The target is a Ras-related Rab protein from Percomorphaceae, the large group of spiny-rayed fishes, and the stretch shown may be one domain of it. Rab proteins are small GTPases that help direct membrane traffic inside cells.

Target sequence: MKEHLLKILVIGDGNVGKSSFVHRYVNGQFNRTYKMTVGVDFSVKMLHWSDKEKVRVQLWDIAGQERFISMTRIYYKGAVGCVVMFDVTDSSSFLKCHQWKQDLDNKAMLPKGSSIPCILLANKSDLSHWAVPADRIEMFCKANGFFTRMATSVKDNKNIDEAMRSLVKEILSIQSSLDPPLPKTEDSVDPEQDSQLSNGAGQSCC

The binder is an antibody Fv, a VH paired with a VL, and this is the starting point: VH: DVQLQESGPSLVKPSQTLSLTCSVTGDRITRNAWSWIRKFPGNRLEYMGYVPSEDLTDYNPSLKSRISITRDTSKNQYYLDLNSVTTEDTATYYCANVFLEYWGQGTLVTVSA VL: DIVLTQSPATLSVTPGNSVSLSCRASQSVSTNLHWYQQKSHESPRLLIKAASTLESGIPSRFSGSGSGTDFTLSINSVETEDFGMYFCQQDKNFPFTFGGGTKLEIK

Predicted complex (target, then binder):
Amino acid sequence: MKEHLLKILVIGDGNVGKSSFVHRYVNGQFNRTYKMTVGVDFSVKMLHWSDKEKVRVQLWDIAGQERFISMTRIYYKGAVGCVVMFDVTDSSSFLKCHQWKQDLDNKAMLPKGSSIPCILLANKSDLSHWAVPADRIEMFCKANGFFTRMATSVKDNKNIDEAMRSLVKEILSIQSSLDPPLPKTEDSVDPEQDSQLSNGAGQSCC
Amino acid sequence: DVQLQESGPSLVKPSQTLSLTCSVTGDRITRNAWSWIRKFPGNRLEYMGYVPSEDLTDYNPSLKSRISITRDTSKNQYYLDLNSVTTEDTATYYCANVFLEYWGQGTLVTVSA
Amino acid sequence: DIVLTQSPATLSVTPGNSVSLSCRASQSVSTNLHWYQQKSHESPRLLIKAASTLESGIPSRFSGSGSGTDFTLSINSVETEDFGMYFCQQDKNFPFTFGGGTKLEIK
Repeated sequence: MKEHLLKILVIGDGNVGKSSFVHRYVNGQFNRTYKMTVGVDFSVKMLHWSDKEKVRVQLWDIAGQERFISMTRIYYKGAVGCVVMFDVTDSSSFLKCHQWKQDLDNKAMLPKGSSIPCILLANKSDLSHWAVPADRIEMFCKANGFFTRMATSVKDNKNIDEAMRSLVKEILSIQSSLDPPLPKTEDSVDPEQDSQLSNGAGQSCC
Repeated sequence: DVQLQESGPSLVKPSQTLSLTCSVTGDRITRNAWSWIRKFPGNRLEYMGYVPSEDLTDYNPSLKSRISITRDTSKNQYYLDLNSVTTEDTATYYCANVFLEYWGQGTLVTVSA
Repeated sequence: DIVLTQSPATLSVTPGNSVSLSCRASQSVSTNLHWYQQKSHESPRLLIKAASTLESGIPSRFSGSGSGTDFTLSINSVETEDFGMYFCQQDKNFPFTFGGGTKLEIK
């Protein structure tokens, strides 16, 4: 049985329903939520992907840092996919997705320098007063390099599992085509960068 | 630090096109969405529109189809074209990012015969 | 279009006293309400974003409150550098709109 560990970022403005989405997704009977001390929460969900594969999804939520467009390198390190979310009734939350995607593409790259796969979620789709028309969302999705978009509703439990399954499928497809030679087992920190700095830290005598 | 500077004519005749340039320094124009705002005599502010990319521009309906906002990423500039101006278009014009966190100094444009 | 109505139009205050400025929206803007200061011959400066979040570099004597349709900008112990125009702005729905402004002047 092969098990995949996927670090997935969840990004969006405050009040778009990001935490509620994560809570609904992981609160199936086989899921757990963990709190980190550095103002980032993450949740774990185990998926029985196929008869031969299990997927452990780690969702990293940047709670309380949404007002900062540029996120720290620690949040991006090791991420293999991203959910970018906005509220369909909030034009500002939609426009912030552009800046989030640009920052992500500059800081979170696959081994060959290509962007990690990102899904665009149009949340609160149950509400009738959309500030962002569906055709505009489609144009935005294509122009910014999201691999797809999906309308979601936490209230109506609409497309929550479907969105995550779509993202996991895209991540696994990209990983199988890359065939990485030596995957690392632990890590939010790059050992090669630390080994260069170990001379600097132990060599302040220099 | 991001800095914005408006440039263009200070006087435009009625029925002509008002054309302004915003030069952006301190970051690449592609990393933000950018806007034009104007302030009329009497302190009324109007959000004119924004451009994240040319296919995704959005314009205030009050300007109907008179407005065009475009960008040139090679020059790190974006532009305002306002067609068929009247004296009611006399205002101080500002460039800013879409969320109005960074503003240019503003340029007064007078529309007069 | 969402109309933002600011009151009062002019507010005269002696330095050292505190004031409150009102902004009311014609429909709910949730917390998508931002406050700007504009002094003579200057560009607008962001003070408060998302109704209550103080922008970096803005003195702590400024604060914002409210949600939905009713919003307040408060200035504790007004200083001489605070005189000028104050505008509210919404970005819930496009077109984004501004209030008509409140002039804060020395009494």

Residues are numbered sequentially along each chain as shown, not by an antibody scheme. The site is mostly helical. One helix offers Ser91, Ser92, Phe94, Leu95, Lys96, His98, Gln99, Gln102 and Asn106; another part of the helical surface offers Arg136, Met139, Phe140, Ala143 and Asn144. Beside them lie Asp87 on a strand and Thr89, Asp90 and Ala131 in loops. The surface therefore mixes greasy patches with acidic and basic spots. Everything below is computed: the structures are models, and each verdict comes from a structure prediction model's interface score, not from a measurement. Each step is compared with the parent sequence, the best design so far.

The first step makes three swaps in VH: Thr30→Arg/Tyr50→Phe/Thr57→Ser. What this variant is predicted to do to binding, relative to the parent sequence, is reduce it by a large margin, so the parent stays. In the parent, Tyr50 in CDR-H2 lies against the target's Leu95 and hydrogen-bonds to Arg136. Thr30 only grazes His98 and Gln102, and Thr57 only grazes Arg136. The model finds no reliable placement for the variant, so its contacts can't be read. Phe50 has no hydroxyl for the bond to Arg136, which may contribute, but the three swaps can't be separated.

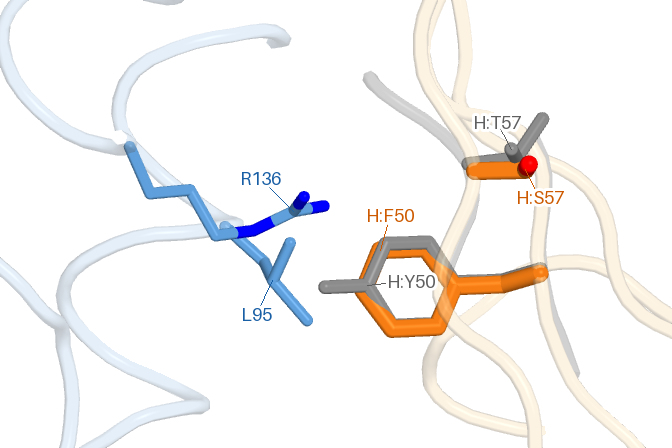
VH Tyr50→Phe and Thr57→Ser laid onto the earlier design's pose, with the old side chains in gray, the new ones in orange and the target's Leu95 and Arg136 in blue. Throughout, dashed lines are the polar contacts of just the one model drawn; the description keeps to bonds found in a majority of the models.

The next step combines VH Leu56→Pro/Asp58→Leu with VL Asn93→Gln. Where these swaps are made, this binder's predicted affinity slips badly, and the parent is kept. VH Leu56 had rested on the target's Met139, Phe140 and Ala143, with a backbone hydrogen bond to Arg136, while VH Asp58 formed a salt bridge with Arg136. VL Asn93 made only glancing contact with Thr89, Ser91 and Ala131. The variant has no trustworthy modelled pose. Leu58 can offer Arg136 neither a charge nor a hydrogen bond, a plausible part of the loss, though no single swap can be blamed.

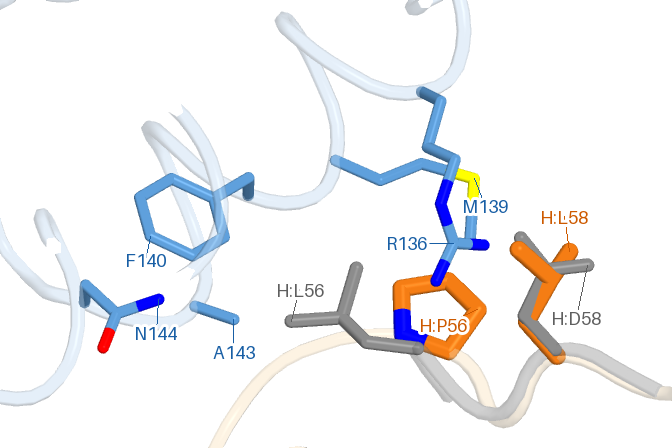
VH Leu56→Pro and Asp58→Leu laid onto the earlier design's pose, near the target's Arg136, Met139, Phe140, Ala143 and Asn144.

Now VH Arg28→Ser is paired with VL Lys92→Arg. Here the pair is predicted to raise binding, and it becomes the new parent. VH residue 28 has no steady target contact in either form. VL Lys92, in CDR-L3, already hydrogen-bonds to Thr89, lies against Thr89 and Asp90, and makes backbone hydrogen bonds to Ser91. Arg92 keeps all of this and adds a salt bridge with Asp90 and a hydrogen bond to the backbone of Thr89. The added contacts with an acidic neighbor suggest that residue 92 matters more here, but the swaps were not tested apart.

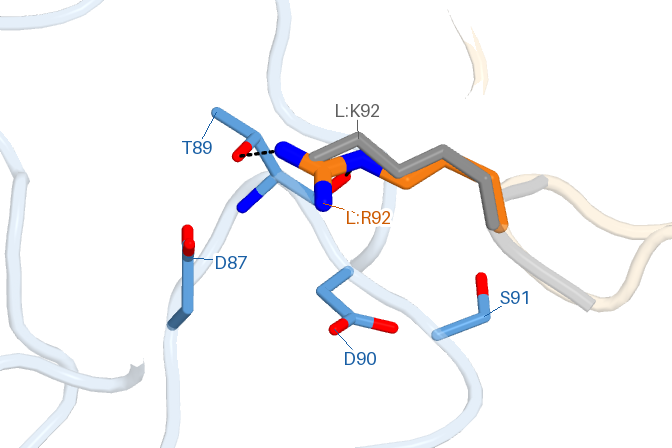
VL Lys92→Arg beside the target's Asp87, Thr89, Asp90 and Ser91.

A single swap follows in CDR-H2: VH Pro52→Leu. Taken alone, this variant may well bind the target more tightly than the parent sequence, by the model's estimate, and it is carried forward. Pro52 touches only His98, whereas Leu52 covers both His98 and Phe140. Nearby, the backbone of VH Thr30 gains a hydrogen bond to His98, while the backbone of VH Leu56 loses its bond to Arg136. The likely benefit is the larger greasy side chain meeting an aromatic one.

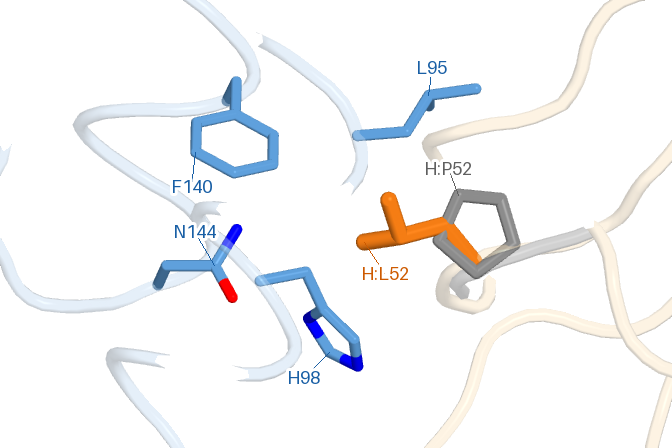
VH Pro52→Leu near the target's Leu95, His98, Phe140 and Asn144.

The same loop is changed again, with VH Leu56→Arg. In the model, this swap appears to compromise binding severely, so the parent is unchanged. Leu56 nestles against Met139, Phe140 and Ala143, and the model gives no dependable pose once Arg replaces it. A charged side chain is probably a poor match for that apolar patch, particularly with the target's own Arg136 close by.

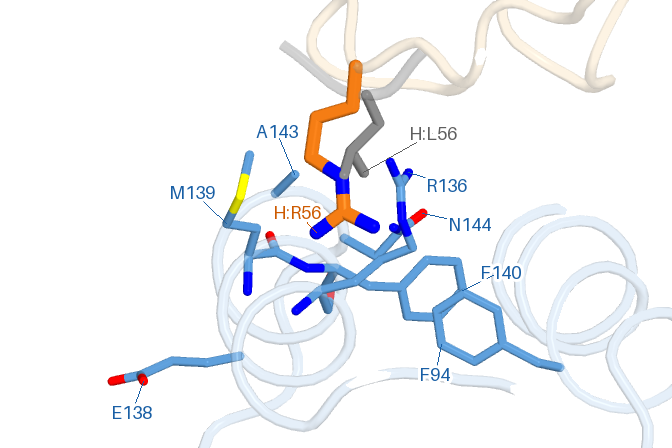
VH Leu56→Arg laid onto the earlier design's pose, near the target's Phe94, Arg136, Glu138, Met139, Phe140, Ala143 and Asn144.

Attention returns to CDR-L3 with VL Arg92→Tyr. If this swap were made, binding would probably be heavily compromised, according to the prediction, and Arg92 stays. In the parent, Arg92 holds Asp90 through a salt bridge and hydrogen-bonds to Thr89 and its backbone. No convincing complex is modelled with Tyr92. Tyr is aromatic and polar but has no positive charge to answer Asp90, which may be why it falls short.

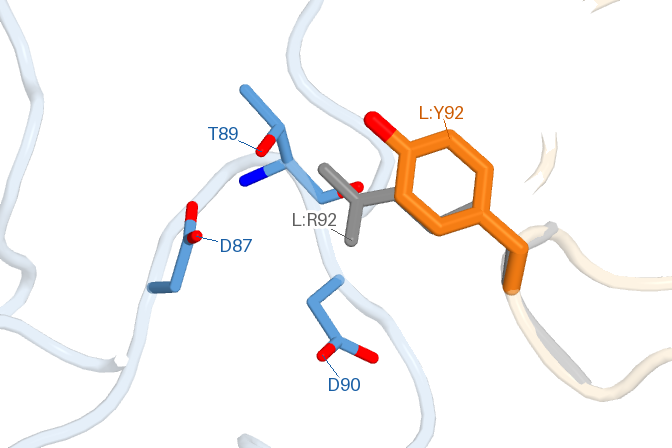
VL Arg92→Tyr laid onto the earlier design's pose, beside the target's Asp87, Thr89 and Asp90.

Two CDR-H2 swaps come next, VH Leu52→Val/Asp55→Pro. What this variant does to predicted binding, relative to the parent sequence, is essentially nothing, and the parent is retained. Val52 still meets His98 but no longer reaches Phe140. Pro55, in turn, rests on Met139, which Asp55 only skims. The shorter side chain's loss may be offset by the new apolar contact, though only the pair was tested.

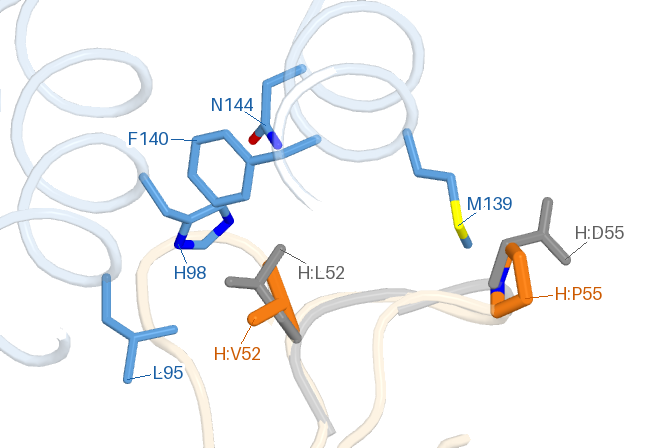
VH Leu52→Val and Asp55→Pro near the target's Leu95, His98, Met139, Phe140 and Asn144.

This step spans both chains: VH Leu56→Gly with VL Arg92→Pro. Where the two are made, this binder's predicted affinity drops steeply, and neither is kept. Leu56 had covered Met139, Phe140 and Ala143, and Arg92 had engaged Thr89, Asp90 and Ser91. The modelled complex is too uncertain to show what replaces those contacts. Gly has no side chain to cover the apolar patch and Pro has no charge for Asp90, so either swap could plausibly hurt; their shares are unknown.

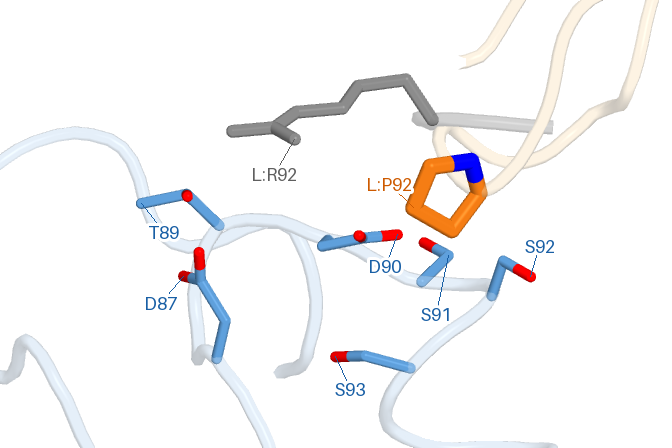
VL Arg92→Pro laid onto the earlier design's pose, near the target's Asp87, Thr89, Asp90, Ser91, Ser92 and Ser93.

Three VH swaps are then made together: Arg31→Lys/Leu52→Met/Asp58→Asn. Here the set is predicted to keep binding steady, and the parent remains in place. Lys31 skirts the same residues as Arg31, namely His98, Gln99, Gln102 and Asn106. Met52 covers His98 and Phe140 just as Leu52 does. Asn58 gives up the salt bridge with Arg136 but hydrogen-bonds to it. Elsewhere, the Thr30 backbone bond to His98 and the contact between Phe99 and Ser92 disappear. Each new side chain is broadly similar in size and character to the old one, which may explain the small net effect.

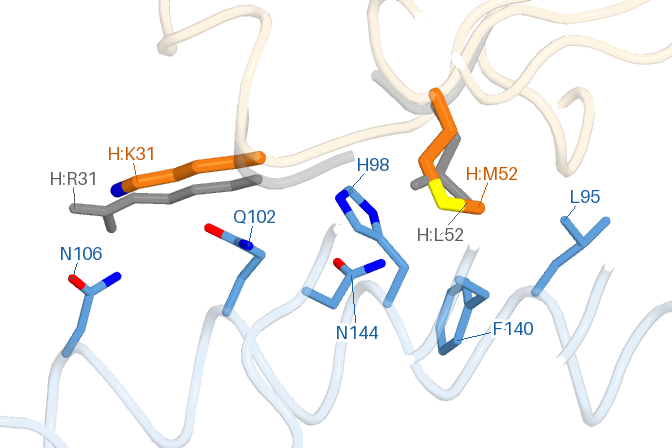
VH Leu52→Met and Arg31→Lys near the target's Leu95, His98, Gln102, Asn106, Phe140 and Asn144.

The following step joins CDR-H2 and CDR-H3 through VH Leu52→Val/Phe99→Tyr. Taken together, these swaps may well bind the target less tightly than the parent sequence, the model suggests, so they are dropped. Val52 again loses Phe140. Tyr99 stays against Leu95 and Lys96 and hydrogen-bonds to their backbone, but leaves Ser92, and VH Leu56 no longer reaches Ala143. The added polar contacts apparently don't repay the lost packing, though the contacts don't show which swap matters more.

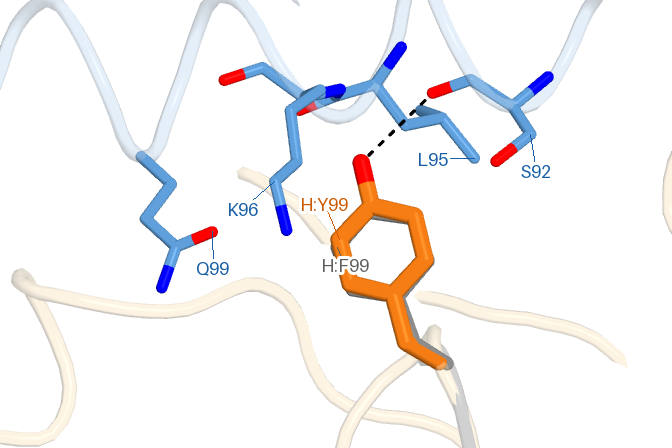
VH Phe99→Tyr near the target's Ser92, Leu95, Lys96 and Gln99.

Two neighbors in CDR-H2 change at once, VH Thr57→Arg/Asp58→Lys. By prediction, the pair appears to compromise binding, and the parent holds. The backbone hydrogen bond from residue 57 to Arg136 survives, and VH Leu52 gains contact with Leu95. At residue 58, however, the salt bridge with Arg136 gives way to a like charge close by. Repulsion between positive charges is a reasonable explanation, with Arg57 possibly adding to it.

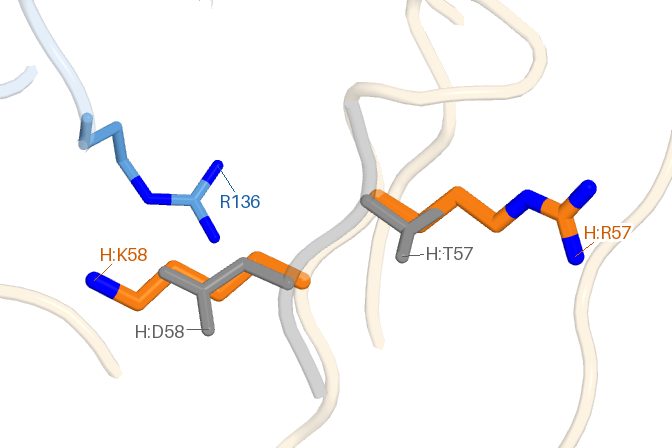
VH Asp58→Lys and Thr57→Arg beside the target's Arg136.

One CDR-H1 swap is next, VH Asn32→Thr. If it were made, binding of this binder to the target would probably be untouched, as far as the model can tell, and Asn32 stays. Asn32 hydrogen-bonds to Gln99; Thr32 does the same and also rests against it. Both side chains are small and polar, so the similar outcome seems reasonable.

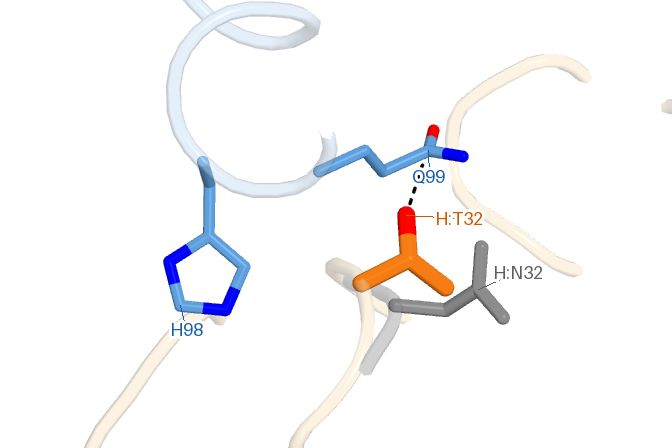
VH Asn32→Thr near the target's His98 and Gln99.

VL residue 92 is tested again, now as Arg92→Asp. What this variant is predicted to do to binding, relative to the parent sequence, is reduce it greatly, and the parent is kept. Arg92's salt bridge with Asp90 cannot form with an acidic replacement, and no reliable pose emerges. Placing a negative charge near the target's Asp90 probably invites repulsion.

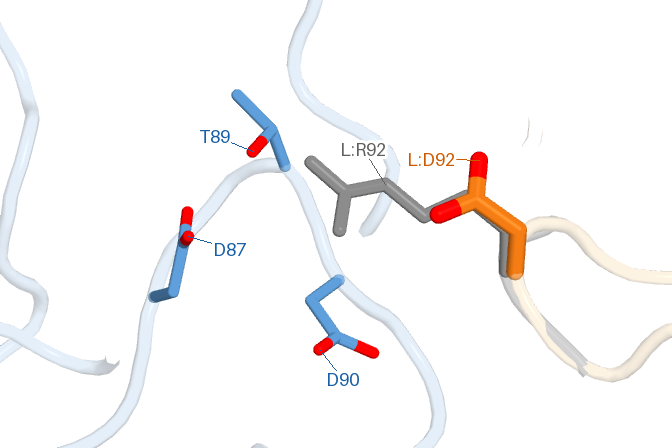
VL Arg92→Asp laid onto the earlier design's pose, beside the target's Asp87, Thr89 and Asp90.

Three VH swaps share this step: Leu52→Met/Leu56→Phe/Phe99→Leu. Where they are made, this binder's predicted affinity climbs, and the set is carried forward. Met52 keeps His98 and Phe140. Phe56 keeps Met139 and Phe140, gives up Ala143, and adds Phe94 and Arg136. Leu99 keeps Ser92 and Lys96 but loses Leu95. Hydrogen bonds shift too: the backbone of VH Asn32 replaces that of Thr30 at His98, and VL Asn32 gains a bond to Ser92 as VL Asp91 loses its side-chain bond there. The broader aromatic contact at residue 56 may help, but the three swaps were not separated.

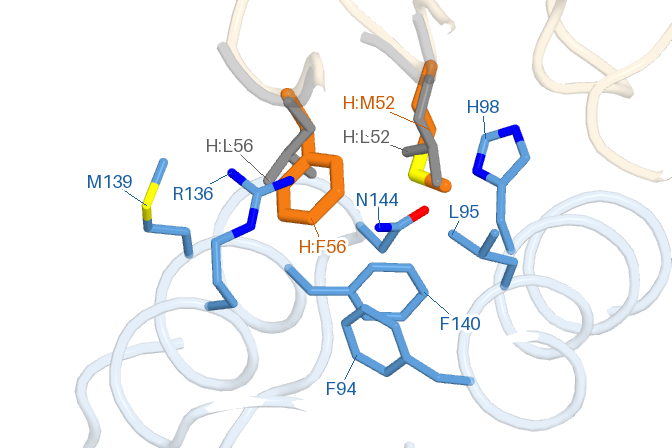
VH Leu56→Phe and Leu52→Met near the target's Phe94, Leu95, His98, Arg136, Met139, Phe140 and Asn144.

That last variant is the overall best, predicted to be far better than the starting design and with a confidently modelled interface. It differs from the start by VH Arg28→Ser, Pro52→Met, Leu56→Phe and Phe99→Leu, and by VL Lys92→Arg: VH: DVQLQESGPSLVKPSQTLSLTCSVTGDSITRNAWSWIRKFPGNRLEYMGYVMSEDFTDYNPSLKSRISITRDTSKNQYYLDLNSVTTEDTATYYCANVLLEYWGQGTLVTVSA VL: DIVLTQSPATLSVTPGNSVSLSCRASQSVSTNLHWYQQKSHESPRLLIKAASTLESGIPSRFSGSGSGTDFTLSINSVETEDFGMYFCQQDRNFPFTFGGGTKLEIK

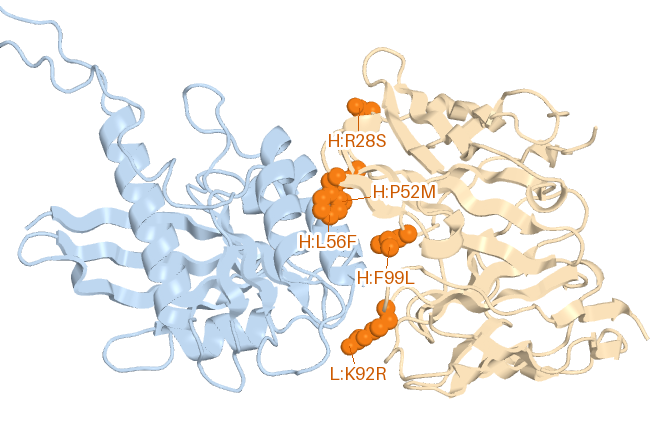
The whole final complex, with the target in pale blue, the binder in pale orange and the side chains that differ from the start as orange spheres.

The predictions favor a binder that matches this target's surface patch by patch. At VL 92 they favor a long, positively charged side chain facing Asp90 and Thr89. Arg is the best supported; Tyr and Asp each fail badly alone, and Pro fails alongside another swap. At VH 56 they favor a greasy side chain over Met139 and Phe140. Leu serves, and Phe appears in the best design; Arg is strongly disfavored alone, while Gly and Pro appear only in failed combinations. At VH 52, Leu improves on Pro by itself, and Met holds up in two combinations. Val loses Phe140 and gives mixed results, so it is a weaker choice.

At VH 58, facing Arg136, Asp is the safest choice and Asn looks tolerable, while Lys and Leu occur only in losing sets. VH 32 accepts a small polar residue beside Gln99. VH 99 works as Phe or Leu, with Tyr doubtful. VH Tyr50 is worth keeping against Leu95, although its hydrogen bond to Arg136 is absent from the final model. VL Asn32, Asp91 and Phe96 also contact the target, but were never varied, so their importance is untested. Above all, the predictions warn against placing positive charge near Arg136, negative charge near Asp90, or a charged side chain over the Met139 and Phe140 patch.